Q: What chemical problem does this site pose for a binder?

A: The target, a RusA family crossover junction endodeoxyribonuclease from Neisseriaceae, presents nonpolar and aromatic side chains bordered by charges of both signs. A binder has to cover the greasy surface while accommodating its polar rim. The structures and binding outcomes discussed here are all computer predictions, not measurements.

Q: The target sequence is: MILLPYPISTNRYWRTFRGMTVVSKEAKAYKEQVAQIAQLSGCIKHNGDVSIDITLYPKRNKDGSPNAKVMDLDNCLKVVLDALQGVAYDNDKQIKRINARYGQEPKDGGAVFVVIEAFQAV

The starting minibinder, our first template, is: SELLRLYGIFRIAFEAKSGEMLDDARRFARSESEAELIDRLKEVVESSKTSEEKRRRLRKIYSEEYAEKAARELEEYRRSQQ

Here is the predicted structure of the unmutated complex.
Amino acid sequence: MILLPYPISTNRYWRTFRGMTVVSKEAKAYKEQVAQIAQLSGCIKHNGDVSIDITLYPKRNKDGSPNAKVMDLDNCLKVVLDALQGVAYDNDKQIKRINARYGQEPKDGGAVFVVIEAFQAV
Amino acid sequence: SELLRLYGIFRIAFEAKSGEMLDDARRFARSESEAELIDRLKEVVESSKTSEEKRRRLRKIYSEEYAEKAARELEEYRRSQQ
Repeated sequence: MILLPYPISTNRYWRTFRGMTVVSKEAKAYKEQVAQIAQLSGCIKHNGDVSIDITLYPKRNKDGSPNAKVMDLDNCLKVVLDALQGVAYDNDKQIKRINARYGQEPKDGGAVFVVIEAFQAV
Repeated sequence: SELLRLYGIFRIAFEAKSGEMLDDARRFARSESEAELIDRLKEVVESSKTSEEKRRRLRKIYSEEYAEKAARELEEYRRSQQ
């Protein structure tokens, strides 16, 4: 189980350069943070199919309340799942189950809780 | 390793302001002893009056758990060399 920094926006992660979509410097920095944190938390790269659980925690306002402007879950998934490629799995086709929800606890800067487990088909 | 997983669990506890993150972690506990550890950490997070008290109490539990797991790994290593 892994606690990651709040994702950067998809518009900051992927930028357009000469009509091509490219991975930004900010995205490379986020991917490096994800890889380091995952390794320190005992994350191994899976060779088989995986199940992924993601919880997005909101940023904290000055009064301690959760920030109402929380990233869309689909945008969170796009960034977090890309950043985990080469860390938790090599190919997004290995992902057979995704469960994503909002958490309620506000955190300074927000956070993403991630669990990656082997997928067990019925 | 067992020690890396222990570190990962404690990272969650150090970042938690309420029991919610530890409820999430508990759902994915790999054993009853791990679930019991997470329950202890949740109690610390919910009952501590300050961040400093929380950190002090968590460091104490971490040191105990680390020492126990490290001692077990060392004993297993010594047995494998006989």

What happens when the binder takes p.Lys17Gly and p.Phe28Arg?

A: The result is a large predicted loss, with no reliable binding arrangement. The template's loop residue Lys17 forms a salt bridge with target Asp108, while Phe28, in helix 2, lies against target Asp53, Phe113 and Val115. Putting a charge on that largely nonpolar patch may be costly, though glycine could also loosen the loop.

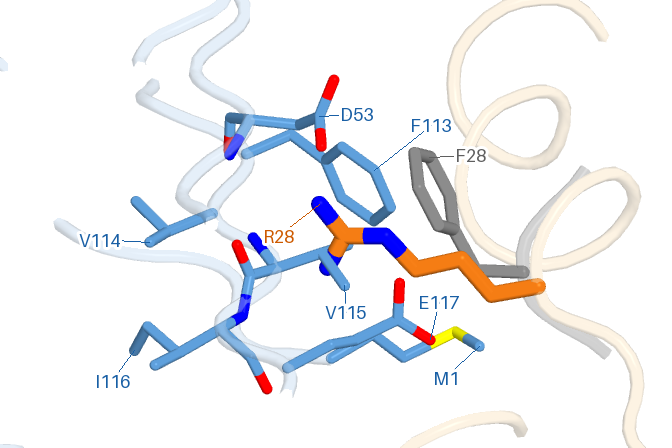
The p.Phe28Arg substitution is overlaid on the template pose near target Asp53, Phe113 and Val115, with the old side chain gray, the new orange and the target blue. Only one of the repeated predictions is pictured each time, with dashes for its possible hydrogen bonds; the description keeps to bonds found in a majority of the models.

Q: What about p.Arg11Met with p.Met21Asp?

A: This mutant is strongly disfavored by the calculation and cannot be placed reliably. Arg11, in helix 1, donates a hydrogen bond to the target's Leu3 backbone, which methionine's side chain cannot do. Met21, in helix 2, covers target Leu3 and Tyr57, where aspartate would probably be costly to bury.

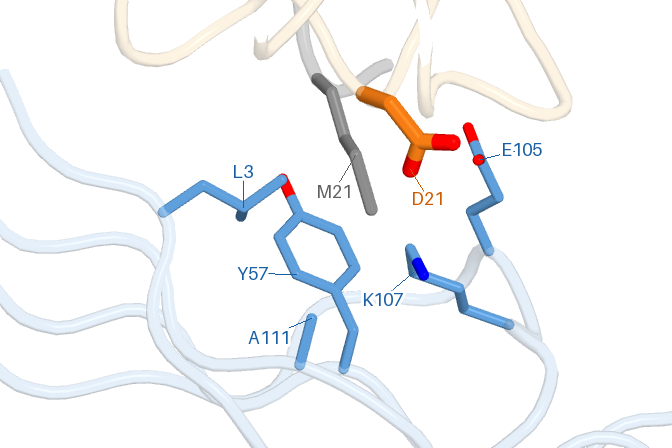
An overlay shows p.Met21Asp near target Leu3, Tyr57 and Lys107.

Q: And p.Tyr7Val, p.Ile12Thr and p.Arg27Ser?

A: They make a far poorer predicted binder, with an uncertain pose. In helix 1, Tyr7 touches target Leu40, and Ile12 meets target Met1 and Phe113. Shrinking both plausibly sacrifices hydrophobic contact, outweighing any relief from removing binder Arg27's positive charge near target Arg101.

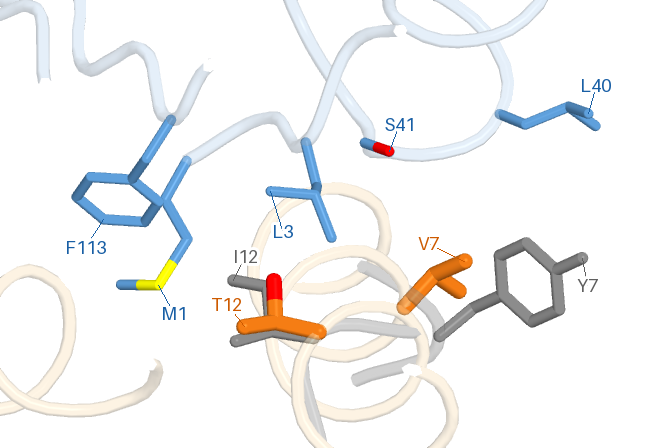
The p.Tyr7Val and p.Ile12Thr substitutions are overlaid near target Met1, Leu40 and Phe113.

Q: How do p.Leu4Arg, p.Lys17Pro and p.Leu41Ile fare?

A: They give a large predicted gain, and this mutant becomes the template. In helix 1, Arg4 keeps leucine's contact with target Gly42 and also reaches Leu40. Pro17 gives up lysine's bonds to target Asp108 and Glu105, but removes a like charge near target Arg60 and may stiffen the loop. Binder Glu20 gains a backbone hydrogen bond to target Glu105, while Ile41, in helix 3, makes no persistent contact. No single substitution can be credited.

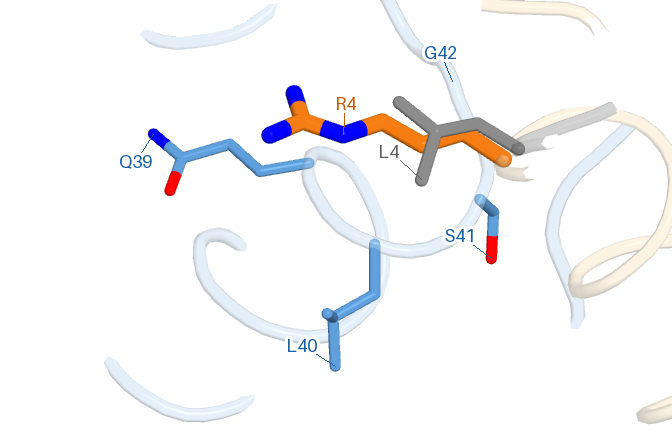
The p.Leu4Arg substitution appears beside target Leu40 and Gly42.

Q: What do p.Asp24Arg and p.Glu34Phe do to that template?

A: The pair is computed to be highly unfavorable, leaving no dependable pose. Asp24, in helix 2, hydrogen-bonds to target Tyr57 and pairs with Arg101, so arginine would turn attraction into repulsion. That seems the likelier cause, since Glu34, in helix 3, only grazes target Met1.

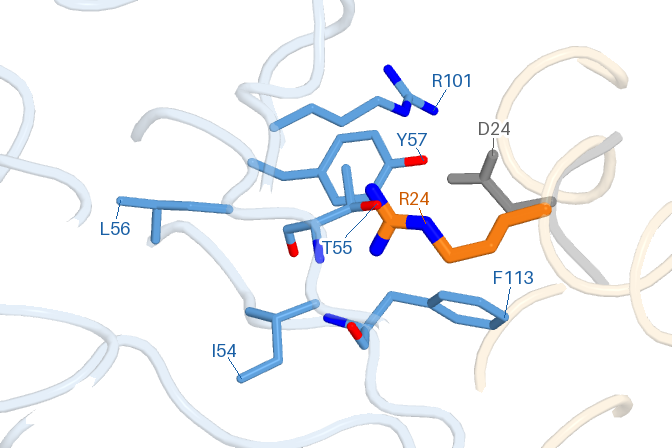
An overlay places p.Asp24Arg near target Tyr57, Arg101 and Phe113.

Q: Suppose we take p.Arg11Gln, p.Met21Pro and p.Ala70Met?

A: That is a poorer predicted binder. Gln11 preserves arginine's contacts with target Leu3 and Ile37, and position 70, in helix 4, stays off the interface. Pro21 keeps target Tyr57 but loses Leu3, and may distort its helix. Despite new contacts elsewhere, binder Arg4 also loses target Leu40, and binder Ile12 loses Phe113, suggesting a shifted fit.

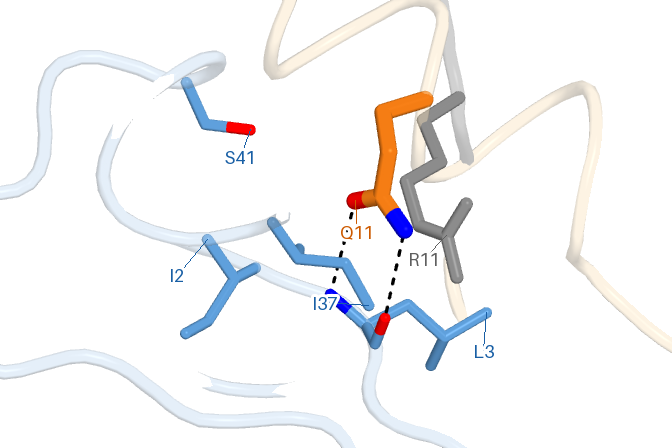
The p.Arg11Gln substitution is shown with target Leu3 and Ile37.

Q: How about p.Met21Arg, p.Asp24Glu and p.Phe28Asp?

A: A large predicted loss follows, and the docking becomes uncertain. Charges replace the binder's nonpolar cover over target Leu3, Tyr57, Phe113 and Val115, and Asp28 could repel target Asp53. Glu24 keeps its charge, but its merit cannot be judged in this company.

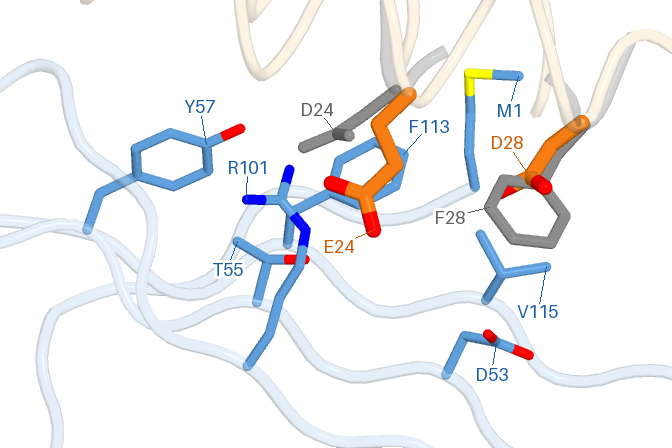
The p.Phe28Asp and p.Asp24Glu substitutions are overlaid near target Asp53, Tyr57, Arg101 and Phe113.

Q: What comes of p.Tyr7Met, p.Glu20Tyr and p.Glu34Arg?

A: They are heavily disfavored by the calculation, which finds no convincing placement. Glu20, in helix 2, pairs with target Arg101 and hydrogen-bonds to the backbone of Gln104 and Glu105. A bulky, neutral tyrosine is unlikely to reproduce that network, although changing binder Tyr7 against target Leu40 may contribute too.

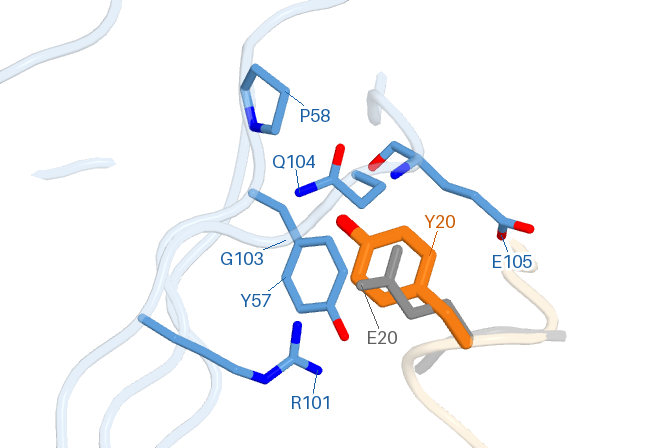
An overlay shows p.Glu20Tyr near target Arg101, Gln104 and Glu105.

Q: And p.Ser18Glu, p.Glu20Arg and p.Phe28Arg?

A: This is a much poorer predicted binder, without a trustworthy pose. The binder's loop residue Ser18 hydrogen-bonds to target Glu105, which glutamate could repel. Arg20 would face a like charge in target Arg101, and the ring at position 28 is gone. Any of these could be responsible.

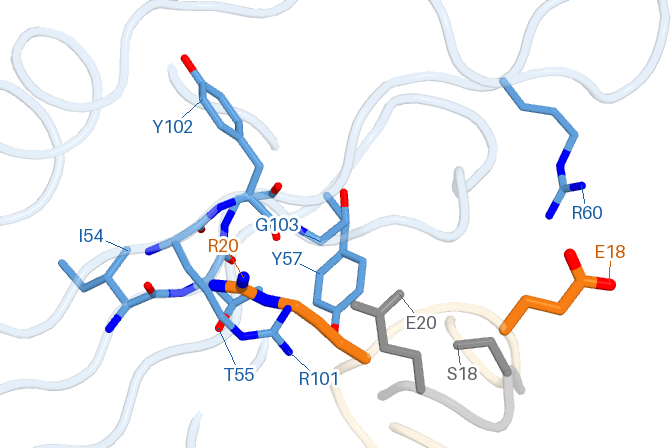
The p.Glu20Arg and p.Ser18Glu substitutions are overlaid near target Tyr57, Arg60 and Arg101.

Q: What if p.Phe28Arg accompanies p.Glu15Phe?

A: The combination is computed to be very unfavorable, and its position on the target is unresolved. Glu15, in helix 1, only brushes target Leu3 and Lys107 in this template. Suspicion therefore falls on losing the binder's Phe28, a feature shared with other mutants that lack a reliable pose.

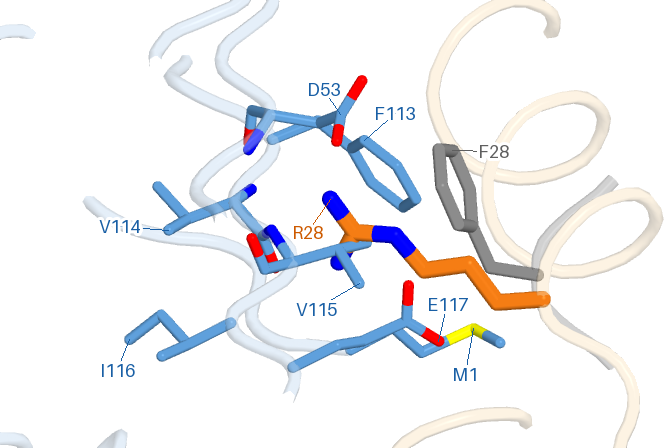
An overlay sets p.Phe28Arg beside target Met1, Phe113 and Val115.

Q: What is the effect of p.Ser48Ala and p.Leu74Ile?

A: They are favored by the calculation, and both pass into the new template. Neither position, one in a loop and the other in helix 4, contacts the target persistently before or after. Binder Pro17 now touches target Lys107, perhaps through an adjustment of the fold, but the contacts do not really explain the gain.

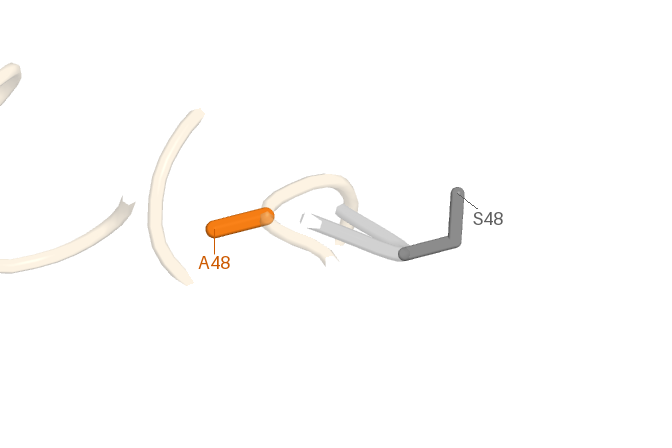
The p.Ser48Ala site is shown with the old binder overlaid on the new pose and no target residue close enough to draw.

Q: How does the binder respond to p.Arg5Tyr and p.Ile12Ser?

A: It suffers a large predicted loss, with no credible pose. Arg5, in helix 1, has only glancing contact with target Met1 and Ser41. Ile12 lies against target Met1 and Phe113, so a small hydroxyl side chain probably leaves them poorly covered, as threonine may.

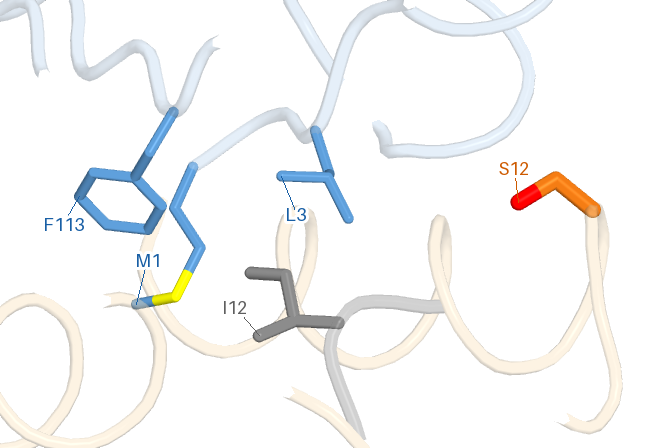
The p.Ile12Ser substitution is overlaid near target Met1, Leu3 and Phe113.

Q: What about p.Arg4Glu with p.Glu20Asp?

A: This mutant is strongly disfavored by the calculation. Glu4 retains target Gly42 but loses Leu40. Asp20 still hydrogen-bonds to the backbone of target Gln104 and Glu105, yet loses the Arg101 salt bridge and contact with Tyr57 and Gly103. Reach appears to matter as well as charge, though the two substitutions cannot be separated.

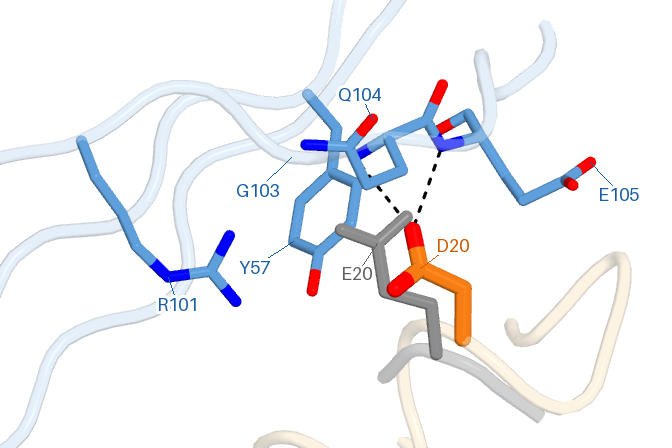
The p.Glu20Asp substitution appears with target Tyr57, Arg101, Gln104 and Glu105.

Q: And p.Glu15Phe with p.Ala70Gly?

A: The pair is computed to be unfavorable. In this template, Glu15 touches target Leu3 and forms a salt bridge with Lys107. Phenylalanine keeps only a nonpolar contact with that lysine, although binder Arg11 now leans against target Leu3. The missing charge pair may explain the loss, or glycine may weaken helix 4 away from the interface.

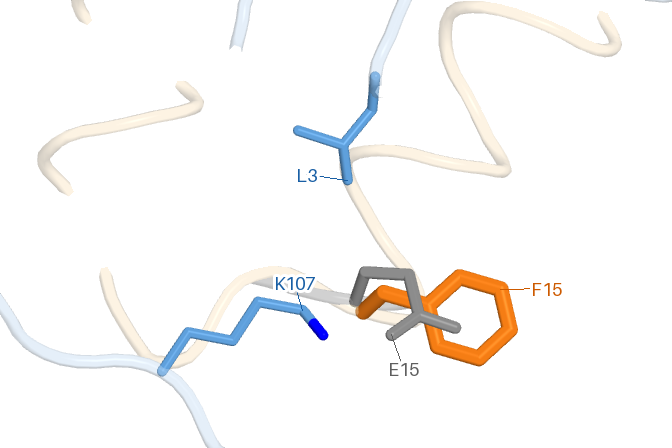
The p.Glu15Phe substitution is shown beside target Leu3 and Lys107.

Q: What do p.Ile9Val, p.Asp24Ser and p.Ala25Thr bring?

A: They bring a large predicted loss. Val9 still skims target Met1, and Thr25 touches it as alanine does. Ser24 stays against target Phe113, but loses the Tyr57 hydrogen bond and trades the Arg101 salt bridge for a hydrogen bond. That points to the missing carboxylate, although valine and threonine also suit helices less well.

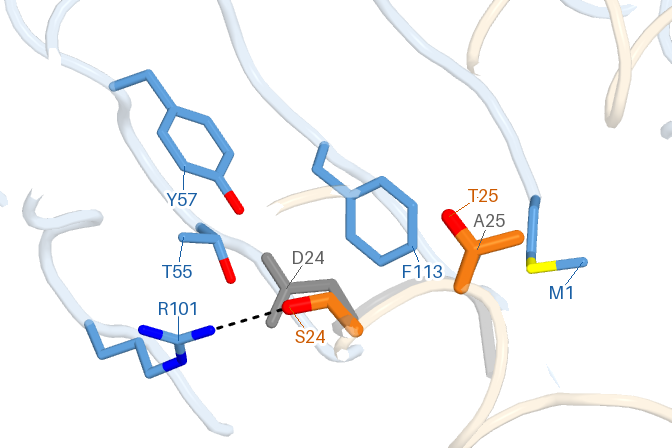
The p.Asp24Ser and p.Ala25Thr substitutions appear with target Met1, Tyr57, Arg101 and Phe113.

Q: How do p.Met21Gln, p.Asp24Gln and p.Phe28Met compare with the template?

A: They yield a far poorer predicted binder that has no well-defined placement. Gln21 brings polarity to target Leu3 and Tyr57, Gln24 cannot form a salt bridge with target Arg101, and Met28 offers no ring to target Phe113. Together they presumably undermine the binding face of helix 2.

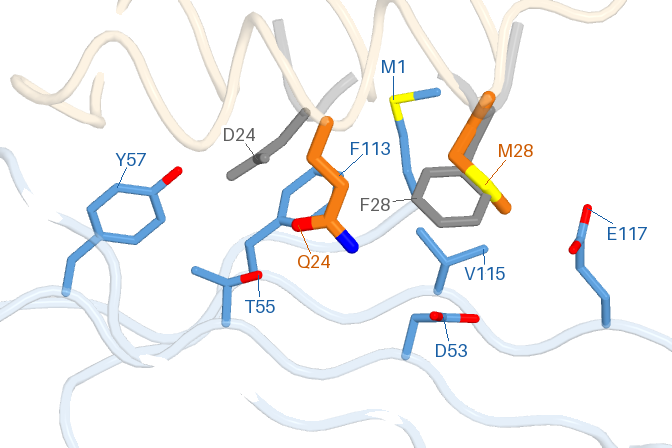
An overlay shows p.Phe28Met and p.Asp24Gln near target Tyr57, Phe113 and Val115.

Q: Which design is best overall?

A: It carries p.Leu4Arg, p.Lys17Pro, p.Leu41Ile, p.Ser48Ala and p.Leu74Ile, and is a far better predicted binder than the start, with a confidently modelled interface.

Its sequence is: SELRRLYGIFRIAFEAPSGEMLDDARRFARSESEAELIDRIKEVVESAKTSEEKRRRLRKIYSEEYAEKAAREIEEYRRSQQ

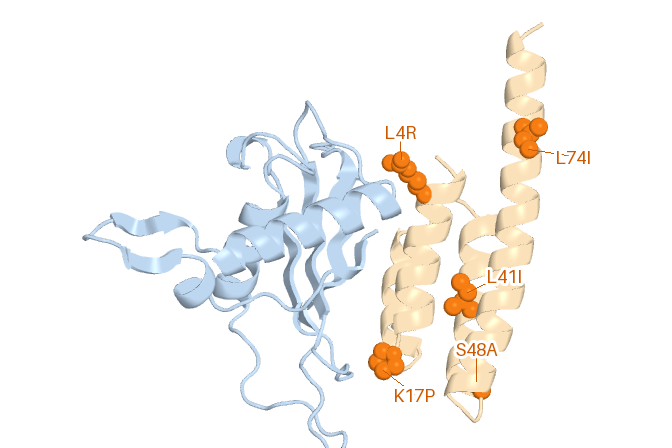
The whole final complex shows the target in pale blue, the binder in pale orange and the side chains that differ from the start as orange spheres.

Q: What does this target want from a binder?

A: The predictions favor nonpolar cover bordered by well-placed acids, although every mutant combines substitutions, so individual preferences are inferred. Binder Ile12, Met21 and Phe28 supply sizeable hydrophobic side chains for target Met1, Leu3, Tyr57, Phe113 and Val115, while binder Tyr7 and Arg4 reach target Leu40. Binder position 11 offers a hydrogen-bond donor to the target's Leu3 backbone.

Around target Arg101, the calculations favor glutamate at binder position 20 and aspartate at 24, with glutamate at 15 facing target Lys107. They accommodate proline in the loop at 17. They argue against charged or small polar residues on the hydrophobic patch, proline at 21 within helix 2, and shortening, neutralizing or reversing the acids that meet target Arg101.